Reshaping a nanobody against a redox-active protein from Verrucomicrobiota

The target, a redox-active protein from Verrucomicrobiota or possibly one domain of it, has this sequence: MKTHAQSVFRRAPERLNCAQAVLDAYQAVTGRHVAPVADFEPLGGGRAPGGECGALHAACLAAPASAATIRASFAAHAGSTLCRPLKQELRFPCTECVELAADLLTQTGDVSPSSITVSS

The starting nanobody, numbered sequentially along its chain rather than by an antibody scheme, has this sequence: EVQLLESGGGLVQPGGSLRLSCAASGRDTSIKDMGWFRQAPGKGREFVATITWYTGNTYYGDSVKGRFTISRDNSKNTAYLQMNSLRAEDTAVYYCAAAKRYYIIPDREEDYDYWGQGTQVTVSS

Folding the sequences together gives this model.
């Protein structure tokens, strides 16, 4: 998952932003269709709701049942869920945000025993 | 590929202290977490501590909380384990480990891709 997201993030011919890269990788690896990749363009560059990291926001939209876990773990590794603090204060680069979001998405797909206890 | 070199093991009395070091080197040192596991004779590997490389966030095994402190120096690609108030049950071979992927909780042996050769810590009167 993260290898695909890295290959399309800011690289020709796709030149996808962080949110698009995470969605594109999720859909390519899992075969699931969440949305057209173009629809996630407005979520990059700090434009996600509340200023959230676009890569993180894309991961949460792709796996909504795991969104709380993804956000908590993202904050533990990166220090924030918000794009501006990540770039300006924590110096956690966008390429790392894409890797982190993709790796967390992979783990929500790989956890099988705890899936039997899902009860909203 | 990453190579890990542990140092700082040895013999110490109960209540004493030791400091372990683990230096990472080699091509492609993109490490996400670095930590320690330990193996006492006749037992499996036990999680000791890990540190997230970017943020320095720390995780500890229950048996070492409050006594051990993990830290890192990113400029030297080195992690440190300060072991205080050592007990006989802390006697083990301590293995440095490094992960190249992010994990929700990086406390499992299978979460780690690179391993050192181990350093002996012996706590004895």

Every structure and verdict here comes from computation, and no affinity has been measured.

Could you tell me whether N57W in CDR2, together with Y102R in CDR3, improves this binder's affinity for the target? No, predicted affinity drops. In the starting design, the binder's N57 hydrogen-bonds to the backbone of target A76. Its Y102 rests against target H77, E99, L100 and D103 and hydrogen-bonds to E96, while its backbone bonds to target D103 and Q107. The candidate cannot be placed on the target with confidence. Losing such a well-connected ring is a plausible cause, but either substitution could be responsible. The starting design remains the reference against which candidates are compared.

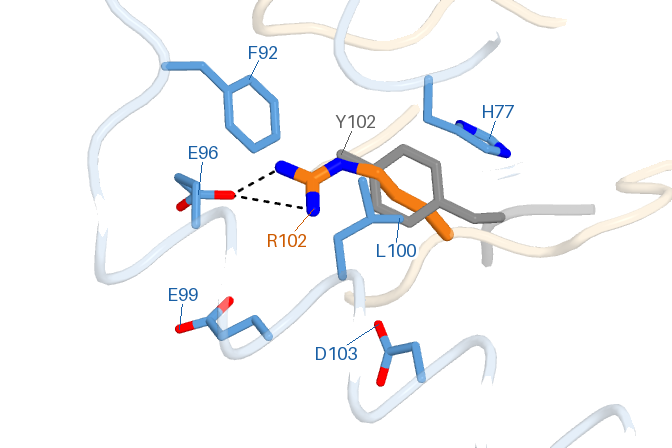
Y102R is shown near target H77, F92, E96, E99, L100 and D103, with the old side chain gray, the new one orange and the target's residues blue. These views use one predicted model apiece and draw its polar contacts as dashes; the text counts only contacts that most of the models share.

What is the verdict on N57R alone: tighter, looser or the same binding? About the same, as modelled. The arginine lies against target A76 instead of hydrogen-bonding to its backbone. Nearby, the binder's Y54 gains contact with target P93, while its T55 loses a bond to the A76 backbone and its packing against H77. The binder's Y102 also slips off target E99. These changes may roughly cancel, and the asparagine's bond appears dispensable. The reference keeps N57.

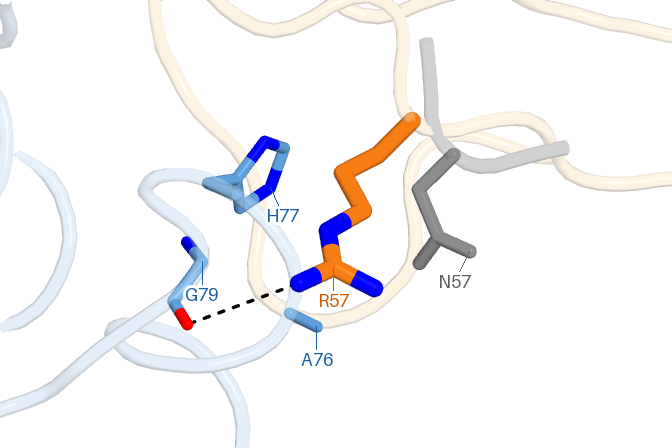
N57R is shown beside target A76, H77 and G79.

Can Y54F in CDR2, paired with Y102T in CDR3, be regarded as beneficial for engaging the target? No, the pair is predicted to be highly detrimental. In the reference, the binder's Y54 sits against target F92 and E96, and both tyrosines hydrogen-bond to E96. Phenylalanine keeps a ring but has no hydroxyl, and threonine is probably too short to span the surface that Y102 covers. No reliable binding arrangement emerges. The loss may reflect weakening two neighboring contacts at once, though their shares cannot be separated. Neither substitution is kept.

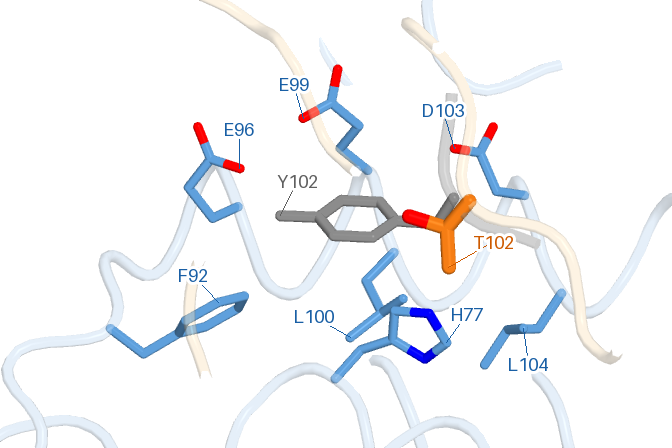
Y102T is shown with target H77, F92, E96, E99, L100, D103 and L104.

Should T52L in CDR2 and Y103D in CDR3 go into the affinity-maturation round? No, together they seem to undermine predicted binding severely. Both original residues meet target H77, T52 by packing and Y103 through a backbone hydrogen bond, and the tyrosine also leans on target Q107. The model cannot settle on a trustworthy placement for this candidate. Leucine might crowd the histidine, or aspartate might be unwelcome near an already acidic surface. Both explanations are guesses, and the reference stands.

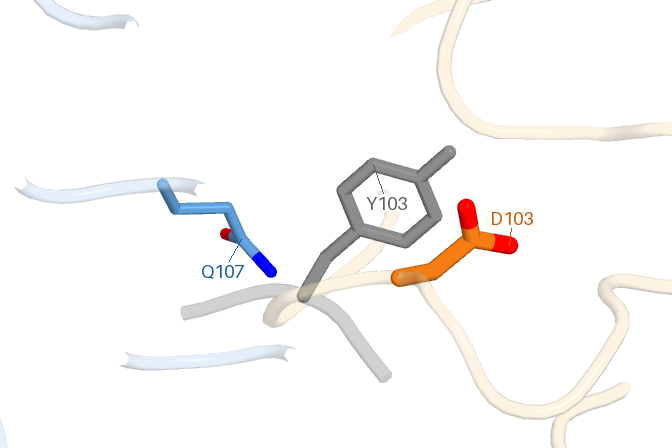
Y103D is shown near target Q107, with the candidate laid onto the reference's pose.

How does I105E, in CDR3, rate as a modification to binding? Harmful, most likely, according to the prediction. Neither the isoleucine nor the glutamate holds a steady contact with the target, and the only gain elsewhere is a touch between the binder's Y54 and target P93. The contacts do not explain the decline, so any effect through charge or loop shape remains speculation. The isoleucine stays.

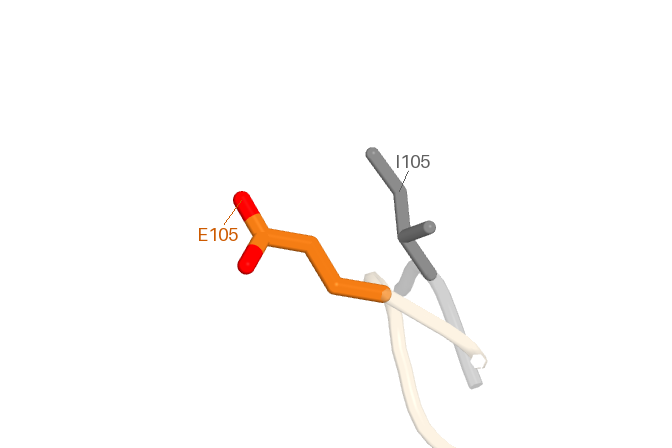
I105E is shown with no target residue close enough to be drawn.

Does Y103L, in CDR3, improve affinity for the target? Yes, predicted affinity improves. Leucine gives up the tyrosine's packing against target Q107 but keeps the backbone hydrogen bond to target H77, which needs no particular side chain. Its neighbors engage more fully: the binder's R101 now rests on target Q107, and the binder's I104 reaches target L104. The backbone of the binder's T58 also bonds to target S119. Leucine may let the loop settle more favorably around the Q107 helix. This candidate becomes the reference.

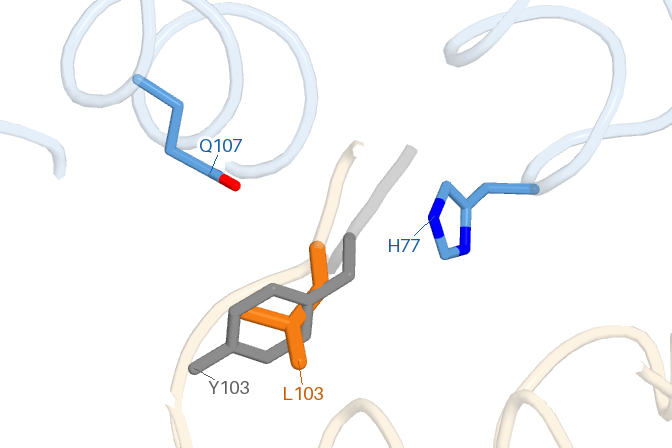
Y103L is shown beside target H77 and Q107.

Is binding tighter, looser or the same with D33E in CDR1 and L103W in CDR3? Much the same, by computation. The binder's D33 only grazes target H77, whereas the longer glutamate hydrogen-bonds to it. Tryptophan preserves the backbone bond to H77 and restores side-chain packing on target Q107. The binder's R101 leaves Q107 and forms a salt bridge with target D103, while its N57 gains a bond to the H77 backbone and its T55 stops packing on that histidine. This looks like an exchange of contacts without net benefit, although one substitution could be masking the other. The reference keeps D33 and L103.

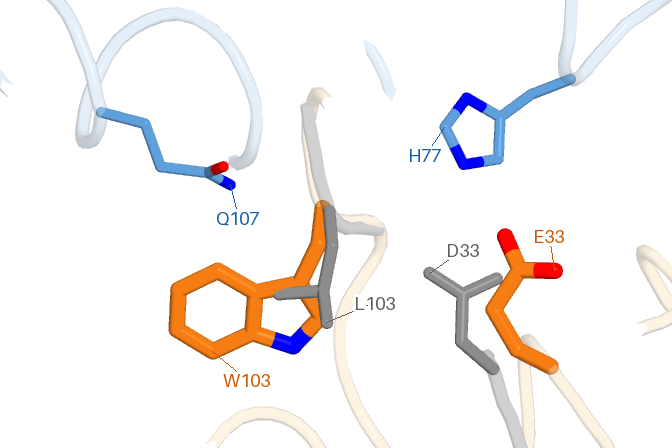
L103W and D33E are shown with target H77 and Q107.

Can I105E be regarded as beneficial now that the reference carries L103? No, it is predicted to be detrimental. In this reference, the binder's I105 packs against target V111, and glutamate finds no lasting contact to replace that. The binder's I104 loses V111 too, and the bond from its T58 to target S119 disappears. A carboxylate is probably a poor partner for a nonpolar valine with the target's acidic D110 next door. The substitution is set aside.

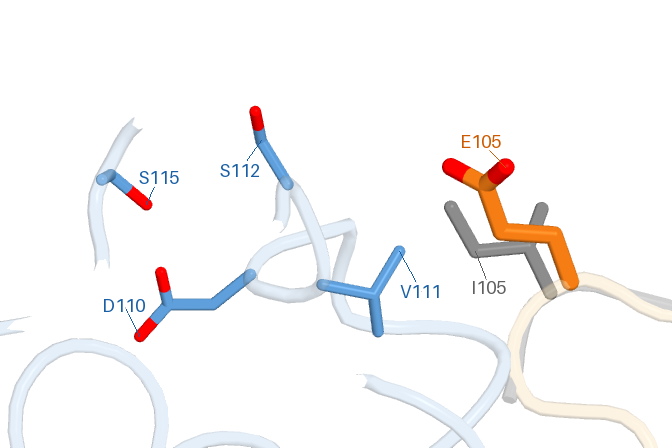
I105E is shown near target D110, V111, S112 and S115.

Does I104D, in CDR3, belong in the affinity-maturation round? No, it seems to do great damage to predicted binding. The binder's I104 nestles among target T69, L104, Q107, V111 and I116, with its backbone hydrogen-bonded to Q107. With aspartate there, the complex has no dependable predicted arrangement. Burying a charge in this largely nonpolar pocket would mean stripping away its water with no opposite charge to compensate. As a lone substitution, this is good evidence that the position needs a hydrophobic side chain. The reference is unchanged.

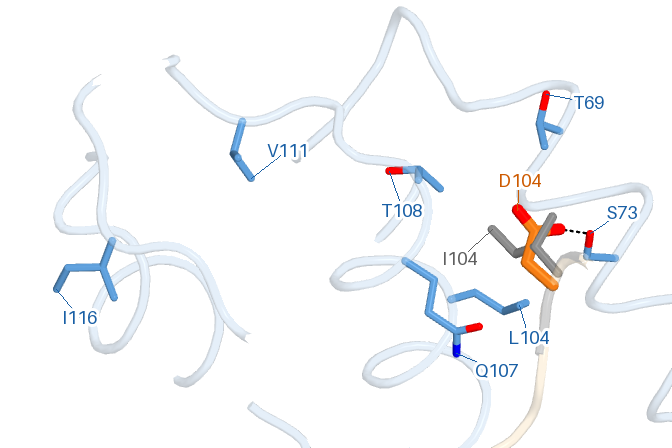
I104D is shown among target T69, S73, L104, Q107, T108, V111 and I116.

How would you rate R101K with Y102S, both in CDR3? Most likely harmful to computed binding. The binder's R101 lies against target D103 and Q107 and hydrogen-bonds to target T106, but lysine retains only the D103 contact. Serine at binder position 102 still touches target H77 and keeps the backbone bonds to target D103 and Q107. It loses the tyrosine's packing on target E99, L100 and D103 and its bond to E96. The backbone bonds apparently cannot make up for the lost side-chain contacts, though both substitutions may contribute. Neither is carried forward.

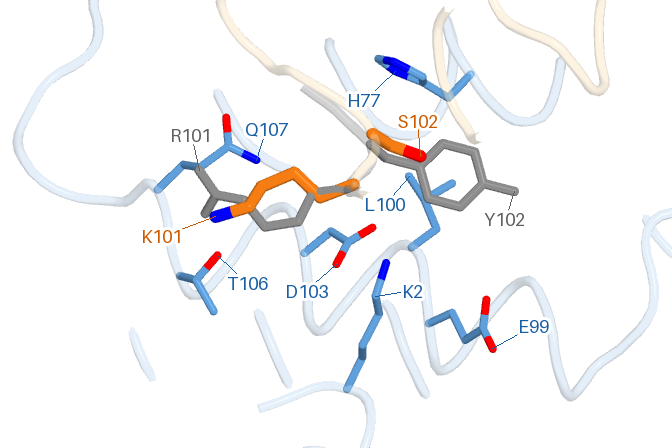
Y102S and R101K are shown with target K2, H77, E99, L100, D103, T106 and Q107.

Could you tell me whether K100S and I104L, both in CDR3, improve affinity? Yes, modelled affinity rises. The binder's K100 bonds through its backbone to target K2, which serine only brushes. Leucine at binder position 104 keeps the contacts with target T69, L104 and Q107, including the backbone bond, and trades V111 and I116 for I70 and T108.

Elsewhere, the binder's Y54 stops packing on target E96 and bonds to the backbone of target L90, while its D33 and N57 pack on target H77 and A76, respectively. The bonds from binder T58 to target S119 and from binder R101 to target T106 are lost. Leucine may fit the pocket better, or removing a positive charge near target K2 may help, but neither substitution is tested alone. Both enter the new reference.

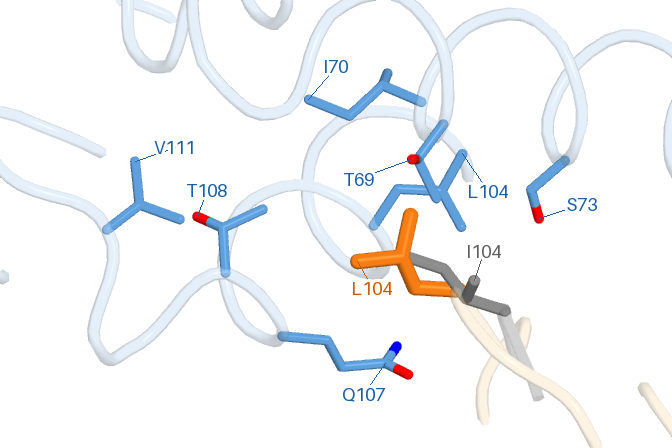
I104L is shown among target T69, I70, S73, L104, Q107, T108 and V111.

What is the verdict on Y54W in CDR2: tighter, looser or the same? Essentially the same, in the prediction. The binder's tyrosine packs on target F92 and hydrogen-bonds to the L90 backbone. Tryptophan loses that bond but spreads across target F92, P93 and E96. Its broader ring plausibly compensates, which suggests that this spot accommodates more than one aromatic shape. The reference retains Y54.

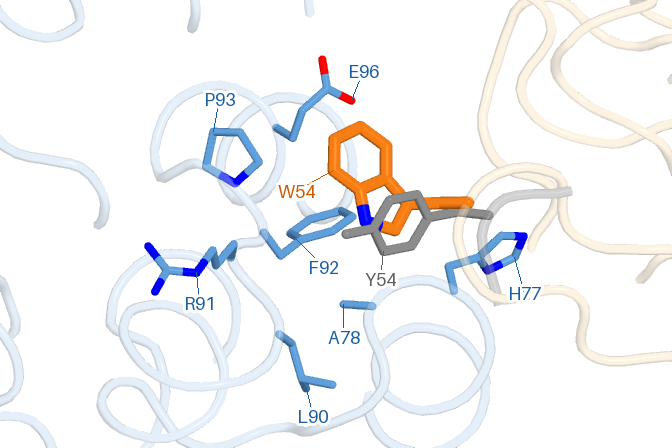
Y54W is shown with target H77, A78, L90, R91, F92, P93 and E96.

Can P106L, in CDR3, be regarded as beneficial for engaging the target? Yes, it is expected to be beneficial. The binder's proline has no stable contact with the target. Leucine packs against I116 and V118 in the target's C-terminal tail and forms a backbone-to-backbone hydrogen bond with I116. Proline lacks an amide hydrogen and restricts the chain, so replacing it may permit this pairing as well as supplying a nonpolar side chain.

The binder's Y102 also gains target F92, its L104 reaches target V111, and its L103 regains the backbone bond to target H77. Contacts from binder D33 to target H77 fall away, as does the packing of binder N57 on target A76. This candidate takes over as the reference.

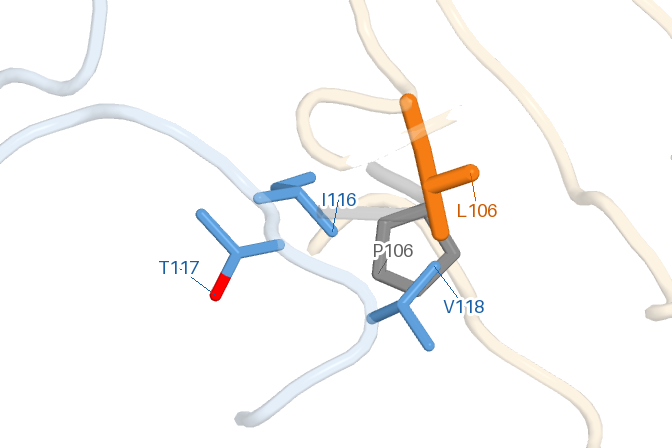
P106L is shown beside target I116, T117 and V118.

Should I105N, in CDR3, go into the affinity-maturation round? No, it seems to weaken predicted binding. The binder's I105 now lies against target D110 and V111, whereas asparagine merely skims target Q107. Its neighbors lose packing too: binder L104 on target T108, binder L106 on target I116, and binder R108 on target D110. A new bond from binder D33 to target H77 does not rescue it. Since neutral asparagine and charged glutamate both fare worse, the problem is probably the loss of hydrophobic bulk rather than charge alone. The reference keeps I105.

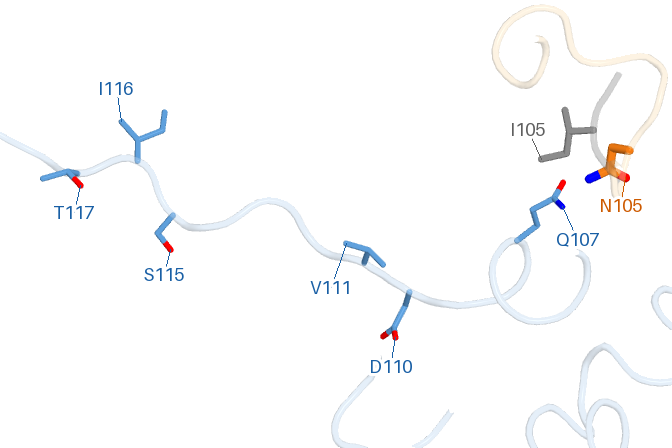
I105N is shown with target Q107, D110, V111, S115, I116 and T117.

How does Y102R, in CDR3, rate on its own? Very harmful to predicted binding, most likely. Arginine still touches target H77 and L100, keeps the backbone bond to Q107 and forms a salt bridge with E99. It loses the tyrosine's packing on target F92, the hydrogen bond to E96 and the backbone bond to target D103.

The whole binder shifts. Its K32 loses the salt bridge to target E96, its F47 leaves target I116, and its Y54 loses the bond to target L90, although its D33 and Y59 pick up target H77 and A76, respectively. The acidic neighborhood might seem to invite arginine, but the site appears to depend on a flat ring with a hydroxyl, which fits every replacement tried here. The tyrosine stays.

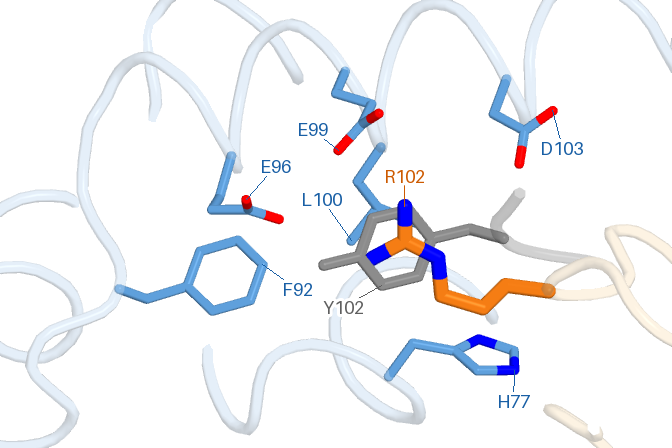
Y102R is shown among target H77, F92, E96, E99, L100 and D103.

The best design overall carries K100S, Y103L, I104L and P106L, all in CDR3. It is predicted to bind far better than the starting nanobody, and its interface is modelled with confidence.

Its sequence is: EVQLLESGGGLVQPGGSLRLSCAASGRDTSIKDMGWFRQAPGKGREFVATITWYTGNTYYGDSVKGRFTISRDNSKNTAYLQMNSLRAEDTAVYYCAAASRYLLILDREEDYDYWGQGTQVTVSS

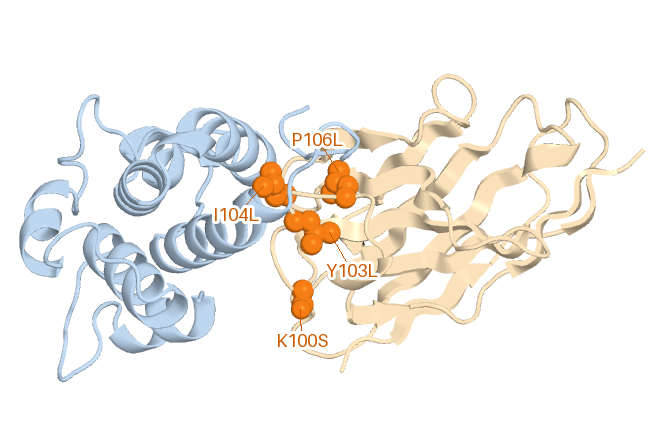
The whole final complex is shown with the target pale blue, the binder pale orange and the side chains that differ from the start as orange spheres.

What does this target want from a binder? The predictions favor tyrosine at binder position 102, lying among target H77, F92, E99 and L100 and bonding to E96. Around it, the favored design has K32 forming salt bridges with target E96 and E99, an aromatic residue at 54 against target F92, and small polar residues at 52, 55 and 57 along target A76 to A78. Position 57 also tolerates arginine.

The predictions further favor an aliphatic run from binder position 103 to 106. Leucine at 103 is preferred to tyrosine and bonds to target H77 through its backbone. Leucine at 104 fills the pocket by target T69, Q107, T108 and V111, isoleucine at 105 covers target D110 and V111, and leucine at 106 pairs with the tail at I116 and V118. The binder's F47, Y59 and D107 also hold that tail, and its R108 forms a salt bridge with target D110, though none of these is varied.

The predictions argue against a negative charge at binder position 104, polar replacements at 105, proline at 106, and giving up the ring at 102, even in exchange for a salt bridge.